# Design review: a nanobody against a Spo0A C-terminal domain

The site on this target, a Bacillota protein containing the C-terminal domain of the sporulation initiation factor Spo0A, poses a problem of mixed chemistry. Hydrophobic side chains lie among lysines, a glutamate and exposed backbone groups. A binder has to cover the greasy surface without burying polar groups that have no partner.

Target sequence: MDRLSGMLLDMGITPDLKGFECIKIGVSMLVAKKTEYTSMTKDLYPDIAKITGTTSSGVERSIRYARKKAIAQDHGEIYETIGVSPYTTNLSNVQFLHCIAYRIIQKEREERS

Starting nanobody (VHH): QVQLQESGGGLVQAGGSLRLSCAASRSISSFTKTNWYRQPPGMQRELVATISSFGNTNYADSVKGRFTISRDRARNTVYLQMNSLKPEDTGVYYCNAEEYIYTRYRIEQYWGQGTQVTVSS

This is the structural model for those sequences.
């Protein structure tokens, strides 16, 4: 199981959710820095939508649903996983994806040192 | 590597039906899209049907209402049900799968070898 899938599972985001795939693709793109993403609606969501065969709004809703489900069932797993608390930080889709991507980048740097 | 194997092709009379199968060598849940293409004699390969990971289906106008794409995750198989077949449907039908490779940040495509469908008058 790759690190990203494990992080999503730890936060209660399971593979049966459409957002699972969308988040994995979106985070992988942010980690790779394949493009500079300045707007989720103009850049990131359309790219994910093309890959997954849906619309940008479908991507946004799927990520939002997964994120809200994780927050609703959270007992500290989100903080343990990405280092940010949804109770003290307004965790938007943008922030959620970036926090996950940042944690992966940090862990990869630590493994190389 | 992913291997795709088509089956179910053959000779059929106009108005008849066939069901094509595309068996995958590993879980089809990893594919972002699975497609059926066909290549009529002397023509370019054309997209016939798509099923996405979201379950959305799309069809070429020439087959809408007659063809249905579906999948069975337990059998790792994608199907193309072809009803009301016409001579124009004659060609080699190819299964194609698209997978996003998270470690390489790109789409990989996999192709079957094709199965011949011949519709006689």
């Amino acid at each position: 199981m790759d690190r990203l899938s494990g992080m999503l599972l730890d936060m209660g985001i399971t593979p049966d959710l459409k957002g699972f795939e969308c988040i994995k693709i979106g985070v992988s793109m942010l980690v790779a820095k394949k493009t500079e993403y300045t707007s989720m609606t103009k850049d990131l969501y359309p790219d994910i939508a093309k890959i997954t065969g849906t619309t940008s709004s479908g991507v946004e809703r799927s990520i939002r649903y997964a994120r809200k489900k994780a927050i609703a069932q959270d007992h500290g797993e989100i903080y343990e996983t990405i280092g940010v608390s949804p109770y003290t930080t307004n965790l938007s889709n943008v922030q959620f994806l970036h926090c996950i991507a940042y944690r992966i980048i940090q862990k990869e740097r630590e493994e190389r040192s | 590597q992913v291997q795709l194997q088509e089956s179910g092709g053959g000779l059929v009379q106009a108005g008849g039906s066939l069901r094509l199968s595309c068996a995958a060598s590993r879980s089809i849940s990893s594919f972002t899209k699975t497609n059926w293409y066909r290549q009529p004699p002397g023509m370019q390969r054309e997209l016939v049907a798509t099923i996405s990971s979201f379950g959305n289906t799309n069809y070429a106008d020439s087959v809408k209402g007659r063809f249905t794409i579906s999948r069975d995750r337990a059998r790792n198989t994608v199907y193309l049900q072809m009803n009301s077949l016409k001579p124009e449907d004659t060609g080699v039908y190819y299964c194609n799968a698209e997978e996003y490779i998270y470690t390489r940040y790109r789409i990989e495509q996999y192709w079957g070898q094709g199965t011949q469908v011949t519709v006689s008058s």

Both chains are numbered sequentially, not by an antibody scheme. Every structure and change in binding described here is computed, not measured.

In the starting model, the binder's CDR1 hydrogen-bonds to the backbone of target Lys50 and Ile51. CDR2 reaches helical Lys18, Glu21, Cys22 and Thr52 and the loop at Gly53 and Thr54, while CDR3 covers helical Lys24, Ile25, Ser28, Ala32 and Ile51. All mutations are in the binder, and each mutant is built on the running best, initially the starting design.

## 1. S53G and F54L

If S53G and F54L are engineered into this binder, the target is predicted to find it a far looser partner. In CDR2, Ser53 hydrogen-bonds to target Glu21, and Phe54 rests against target Lys18, Cys22, Thr52 and Thr54. The mutant has no reliable pose. Losing either the hydroxyl or the broad ring could be responsible, and both mutations are dropped.

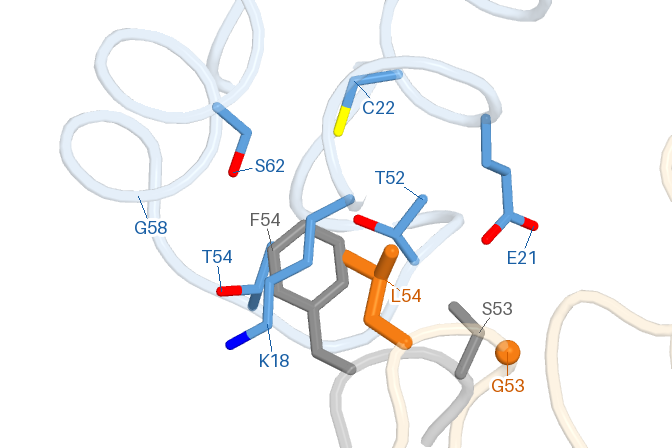
F54L and S53G near target Lys18, Glu21 and Cys22, with old side chains in gray, new ones in orange and target residues in blue. Throughout, dashed lines are the polar contacts of just the one model drawn; only those that persist from model to model count as bonds in the text.

## 2. T32V, K33R and Y100F

When T32V, K33R and Y100F are modeled, the complex is strongly destabilized. CDR1 residues Thr32 and Lys33 bond to the backbone of target Ile51 and Lys50, respectively, and CDR3 Tyr100 bonds to target Ser28. This set removes two hydroxyls and reshapes a charged group, disturbing all three polar links at once. No dependable model shows which matters, and the set is discarded.

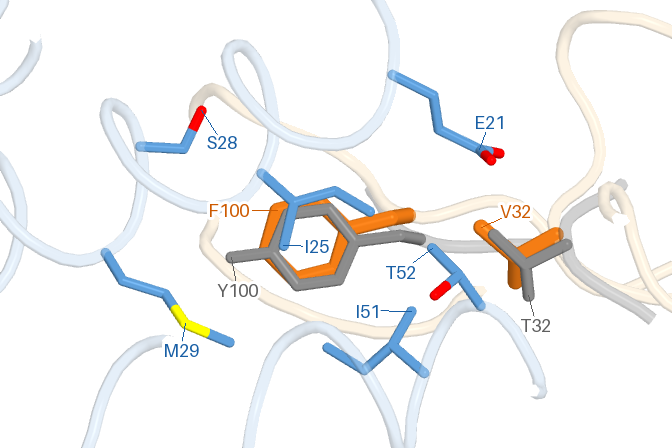
Y100F and T32V beside target Ile25, Ser28 and Ile51.

## 3. T32V, Y100W and Y102V

After T32V, Y100W and Y102V, the binder is expected to hold the target about as tightly as the running best does. Val32 trades its backbone bond for contact with target Thr52 while staying on Ile51. The larger Trp100 keeps the bond to target Ser28 and reaches Met29. In CDR3, Val102 leaves target Ile25, keeps Lys24 and picks up Asp2 and Leu4.

Elsewhere, binder Phe54 gains target Ser62, but binder Ser53 and Ile107 lose their contacts. Gains and losses seem to cancel, and nothing is carried forward.

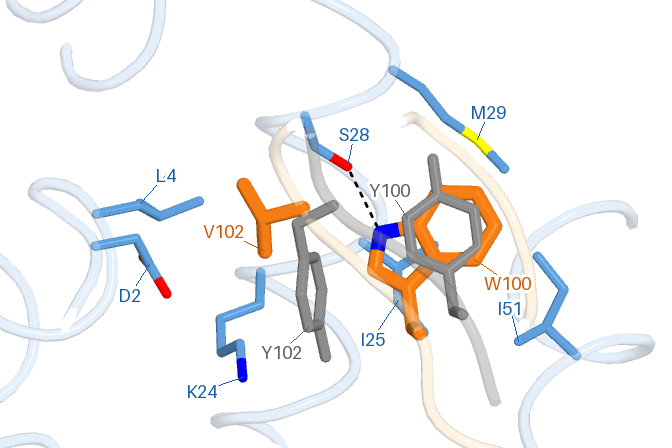
Y100W and Y102V among target Leu4, Lys24, Ile25 and Met29.

## 4. K33M and F54Y

With K33M and F54Y engineered in, the target should find this binder a much looser partner, according to the prediction. Methionine cannot donate the binder lysine's hydrogen bond to the target backbone, and tyrosine brings a hydroxyl to a ring nestled by target Cys22. Either could be costly, but the pose is too uncertain to say. Neither is kept.

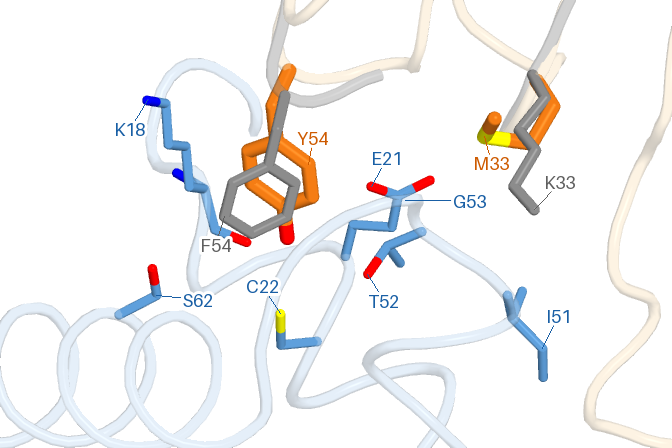
F54Y and K33M, overlaid on the earlier design's pose, near target Lys18, Cys22 and Ile51.

## 5. F54Y, Y105D and I107F

Modeling F54Y, Y105D and I107F sharply destabilizes the complex. In CDR3, Tyr105 lies on target Ser28 and Ala32, and Ile107 touches target Ile51. The mutant puts a charge on the first patch and a bulky ring on the second, and it cannot be placed with confidence. F54Y recurs from mutant 4, which makes it a suspect without isolating it. The running best stands.

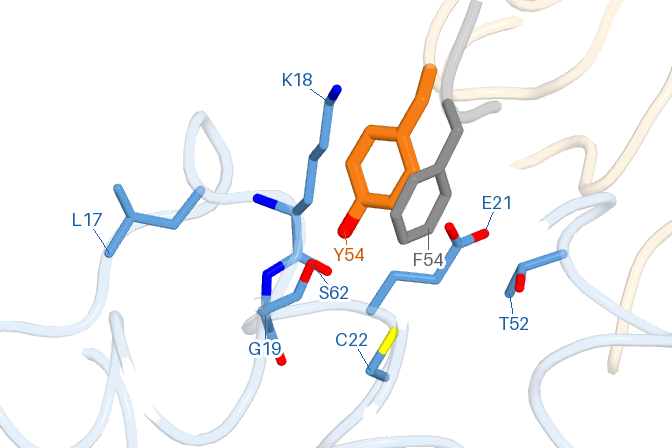
F54Y, superimposed on the earlier design's pose, beside target Lys18, Glu21 and Cys22.

## 6. Y100H and Y102S

After Y100H and Y102S, the binder's predicted hold is far looser than that of the running best. Both original tyrosines cover target Ile25, with Tyr100 also on Ile51. Smaller, polar replacements plausibly leave this hydrophobic surface poorly covered, though no trustworthy pose confirms it. The pair is set aside.

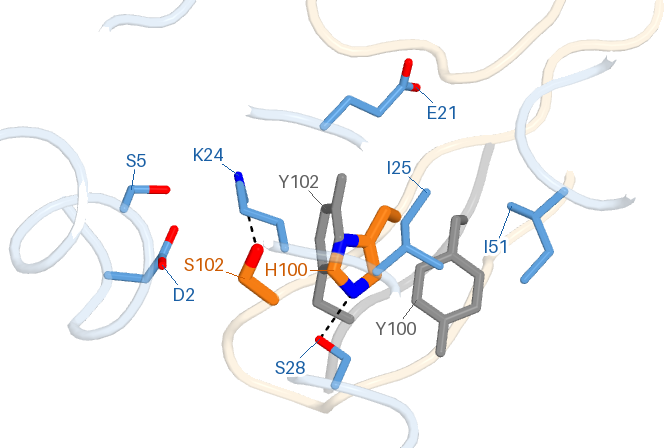
Y100H and Y102S near target Lys24, Ile25 and Ile51.

## 7. T32N and Y105D

If T32N and Y105D are introduced, the target is predicted to find an essentially unchanged partner. Asn32 stays against target Ile51 but moves its hydrogen bond to Glu21. Asp105 touches only target Ala32, and binder Tyr100 loses its bond to Ser28. Neither that bond nor the ring at 105 appears essential, and Y105D alone is unlikely to explain mutant 5. The mutations are not adopted.

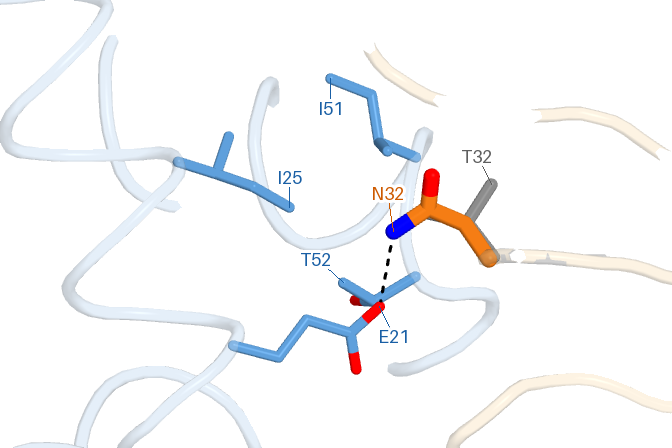
T32N with target Glu21, Ile25 and Ile51.

## 8. Y102W and Y105K

When Y102W and Y105K are modeled, the complex loses much of its stability and has no well-defined arrangement. Tryptophan may be too wide where Tyr102 meets target Lys24 and Ile25, or lysine may be ill suited to the uncharged patch at target Ser28 and Ala32. Both are dropped.

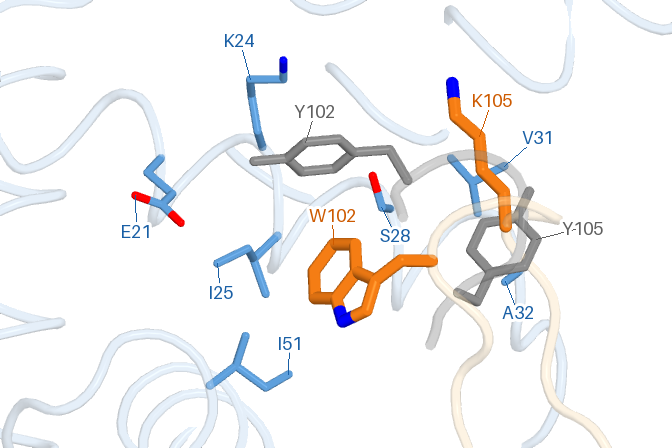
Y102W and Y105K along target Lys24, Ile25, Ser28 and Ala32.

## 9. N56D and Y102F

After N56D and Y102F, the binder is expected to grip far more loosely than the running best. CDR2 Asn56 bonds to the backbone of target Gly53, and aspartate cannot donate such a bond. Phe102 keeps the ring but loses the hydroxyl. Without a credible pose these small changes cannot be separated, and neither is retained.

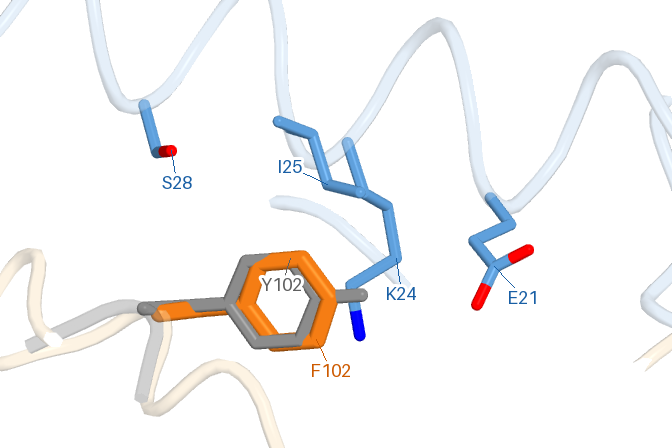
Y102F beside target Glu21, Lys24, Ile25 and Ser28.

## 10. Y105V and R106T

If Y105V and R106T are engineered in, the target is predicted to find the binder a tighter partner. Where Tyr105 lay across target Ser28 and Ala32, Val105 settles against Met29, a natural match for a compact hydrophobic group. CDR3 position 106 has no lasting target contact before or after, though removing its charge could act indirectly. The two share the credit, and this mutant becomes the running best.

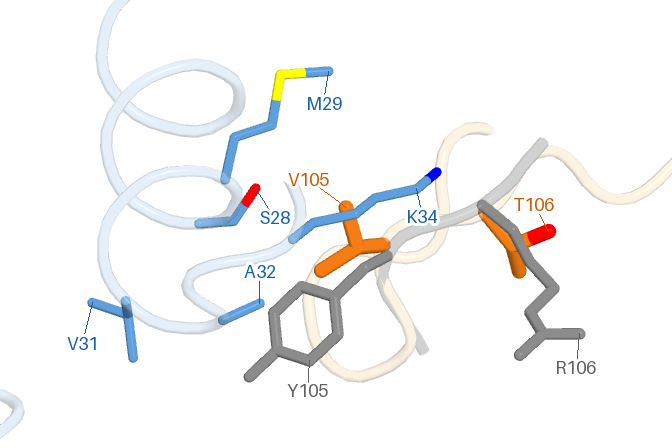
Y105V and R106T near target Ser28, Met29 and Ala32.

## 11. S53N, Y100S and Y102R

When S53N, Y100S and Y102R are modeled, the complex is greatly destabilized. Asparagine lengthens the binder residue that bonds to target Glu21, and the other mutations take both rings off target Ile25. No convincing pose emerges, but the resemblance to mutant 6 suggests that this patch needs nonpolar cover. The running best is unchanged.

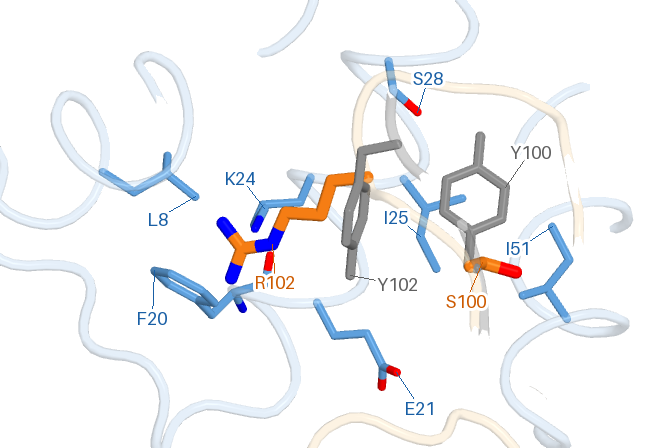
Y102R and Y100S, laid over the earlier design's pose, near target Glu21, Lys24 and Ile25.

## 12. S52T, N56L and Y102R

After S52T, N56L and Y102R, the computed hold on the target is much looser than the running best's. CDR2 Ser52 now bonds to the backbone of target Thr52 and Gly53, and Asn56 also bonds to Gly53. Leucine cannot replace that amide, and Arg102 would bring positive charge beside target Lys24. The pose is unresolved, so these remain guesses, and all three are discarded.

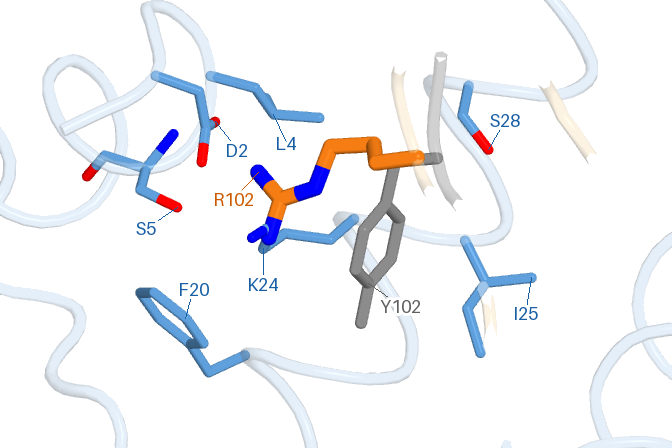
Y102R, placed on the earlier design's pose, near target Lys24, Ile25 and Ser28.

## 13. S52I and I107V

With S52I and I107V engineered in, the target is expected to find a tighter partner. Binder Ile52 gives up serine's backbone bonds but still lies against target Gly53, whose lack of a side chain may leave room for it. Val107, although smaller, sits properly on target Ile51, which Ile107 had come to only graze.

Binder Lys33 gains contact with target Thr52 and Gly53, while Phe54 retains only target Lys18. These mixed shifts do not fully explain the gain. Both mutations enter the running best.

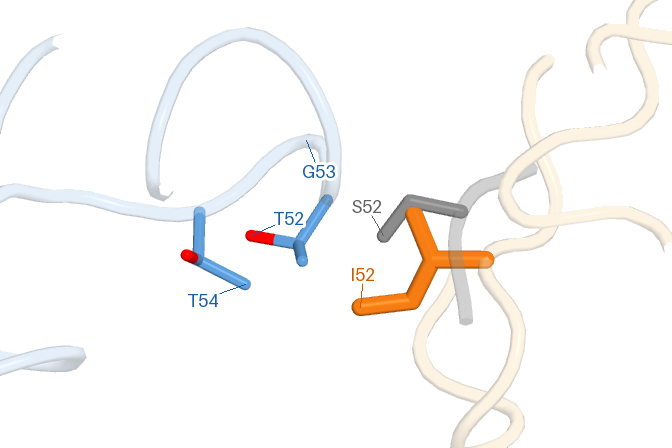
S52I beside target Thr52, Gly53 and Thr54.

## 14. T32Q, K33Q and F54Y

When T32Q, K33Q and F54Y are modeled, the complex is heavily destabilized and its geometry is uncertain. The glutamines can form hydrogen bonds, but may not reach the backbone of target Ile51 and Lys50 as the CDR1 originals do. Tyr54 again adds a hydroxyl to the ring by target Lys18. The causes are entangled, and none of the mutations is kept.

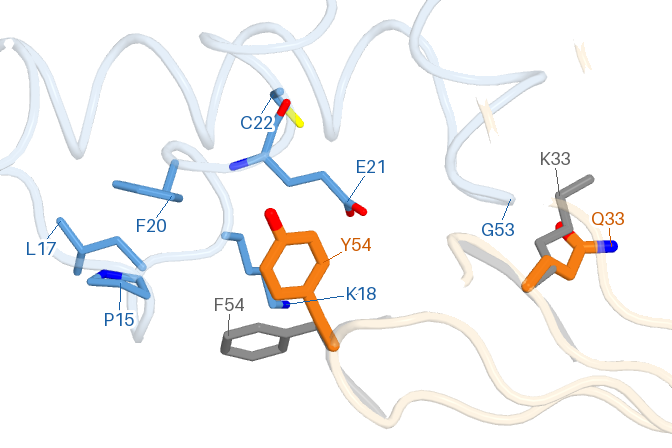
F54Y and K33Q, overlaid on the earlier design's pose, near target Lys18, Glu21 and Gly53.

## 15. S53M, F54W and Y100F

After S53M, F54W and Y100F, the binder is predicted to hold on more tightly than the running best does. Trp54 spans target Lys18, Glu21, Thr52 and Thr54, where phenylalanine had kept only Lys18. Met53 leans on target Glu21 instead of bonding to it, and binder Tyr102 now both touches and hydrogen-bonds to that glutamate. Phe100 loses the bond to target Ser28 but still covers Ile25 and Ile51, while binder Lys33 gives up its recently gained contacts.

The gain plausibly comes from wider coverage with Glu21 still paired, though no mutation is isolated. All three are carried forward.

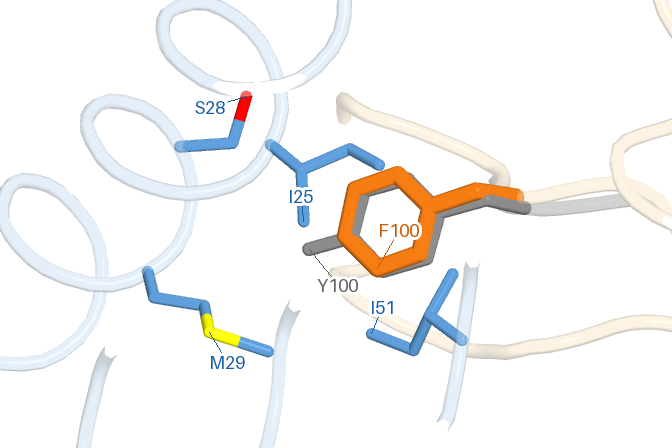
Y100F among target Ile25, Ser28, Met29 and Ile51.

## 16. T32L, K33N and V105I

If T32L, K33N and V105I are engineered in, the predicted partnership is far looser. Leucine cannot make threonine's side-chain bond, and asparagine is much shorter than lysine, so both CDR1 links to the target backbone are at risk. Isoleucine adds bulk where Val105 now meets target Ser28, Met29 and Ala32. No reliable pose distinguishes these effects, and the running best stays.

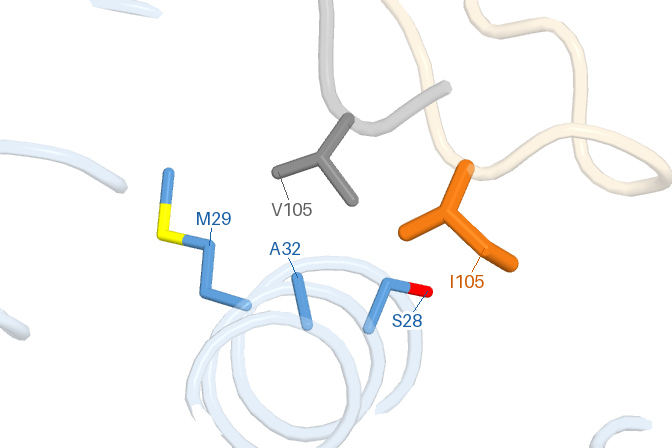
V105I, superimposed on the earlier design's pose, beside target Ser28, Met29 and Ala32.

## 17. I52H and F100Y

When I52H and F100Y are modeled, the complex is strongly destabilized. His52 still touches target Gly53, and Tyr100 restores the bond to target Ser28 and adds Met29. Binder Asn56 regains its bond to the Gly53 backbone, but Tyr102 no longer rests on target Glu21 and Val107 leaves target Ile51. The contacts do not explain so large a drop, and both mutations are dropped.

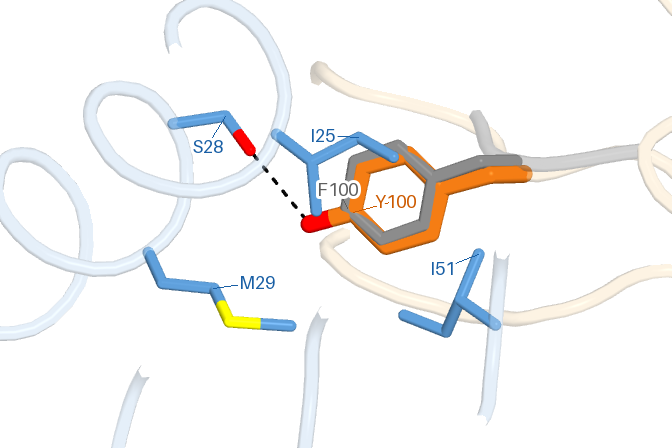
F100Y with target Ile25, Ser28, Met29 and Ile51.

## The resulting design

Mutant 15 is the best overall, carrying S52I, S53M, F54W, Y100F, Y105V, R106T and I107V. It is predicted to bind far better than the starting design, with a confidently modeled interface.

Final sequence: QVQLQESGGGLVQAGGSLRLSCAASRSISSFTKTNWYRQPPGMQRELVATIIMWGNTNYADSVKGRFTISRDRARNTVYLQMNSLKPEDTGVYYCNAEEFIYTRVTVEQYWGQGTQVTVSS

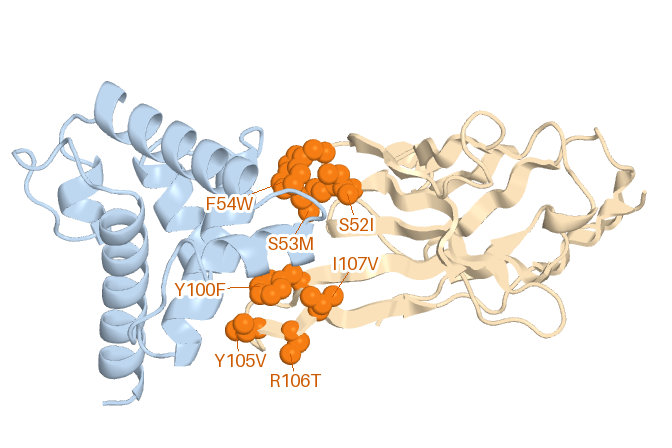
The whole final complex, with the target in pale blue, the binder in pale orange and side chains that differ from the start as orange spheres.

## What this target wants

The predictions favor nonpolar cover from CDR3: an aromatic ring at binder position 100 over target Ile25 and Ile51, valine at 105 by Met29 and Ala32, and valine at 107 on Ile51. In CDR2 they favor Ile52 against the target's loop, with Met53 and Trp54 around target Glu21.

The favored polar contacts are few. Binder Tyr102 pairs with target Glu21 while covering Lys24 and Ile25, and binder Thr32 and Lys33 bond to the target backbone. Thr32 tolerates valine or asparagine in some combinations, whereas every mutant that replaces Lys33 fares far worse. Hydrogen bonds from binder positions 52, 53 and 100 appear dispensable.

The predictions argue against replacing Lys33 or Asn56, placing tyrosine at 54, or putting polar residues at both 100 and 102. Every mutant combines mutations, so these preferences are inferences that depend on context: Y100F appears in both a large predicted loss and the best design.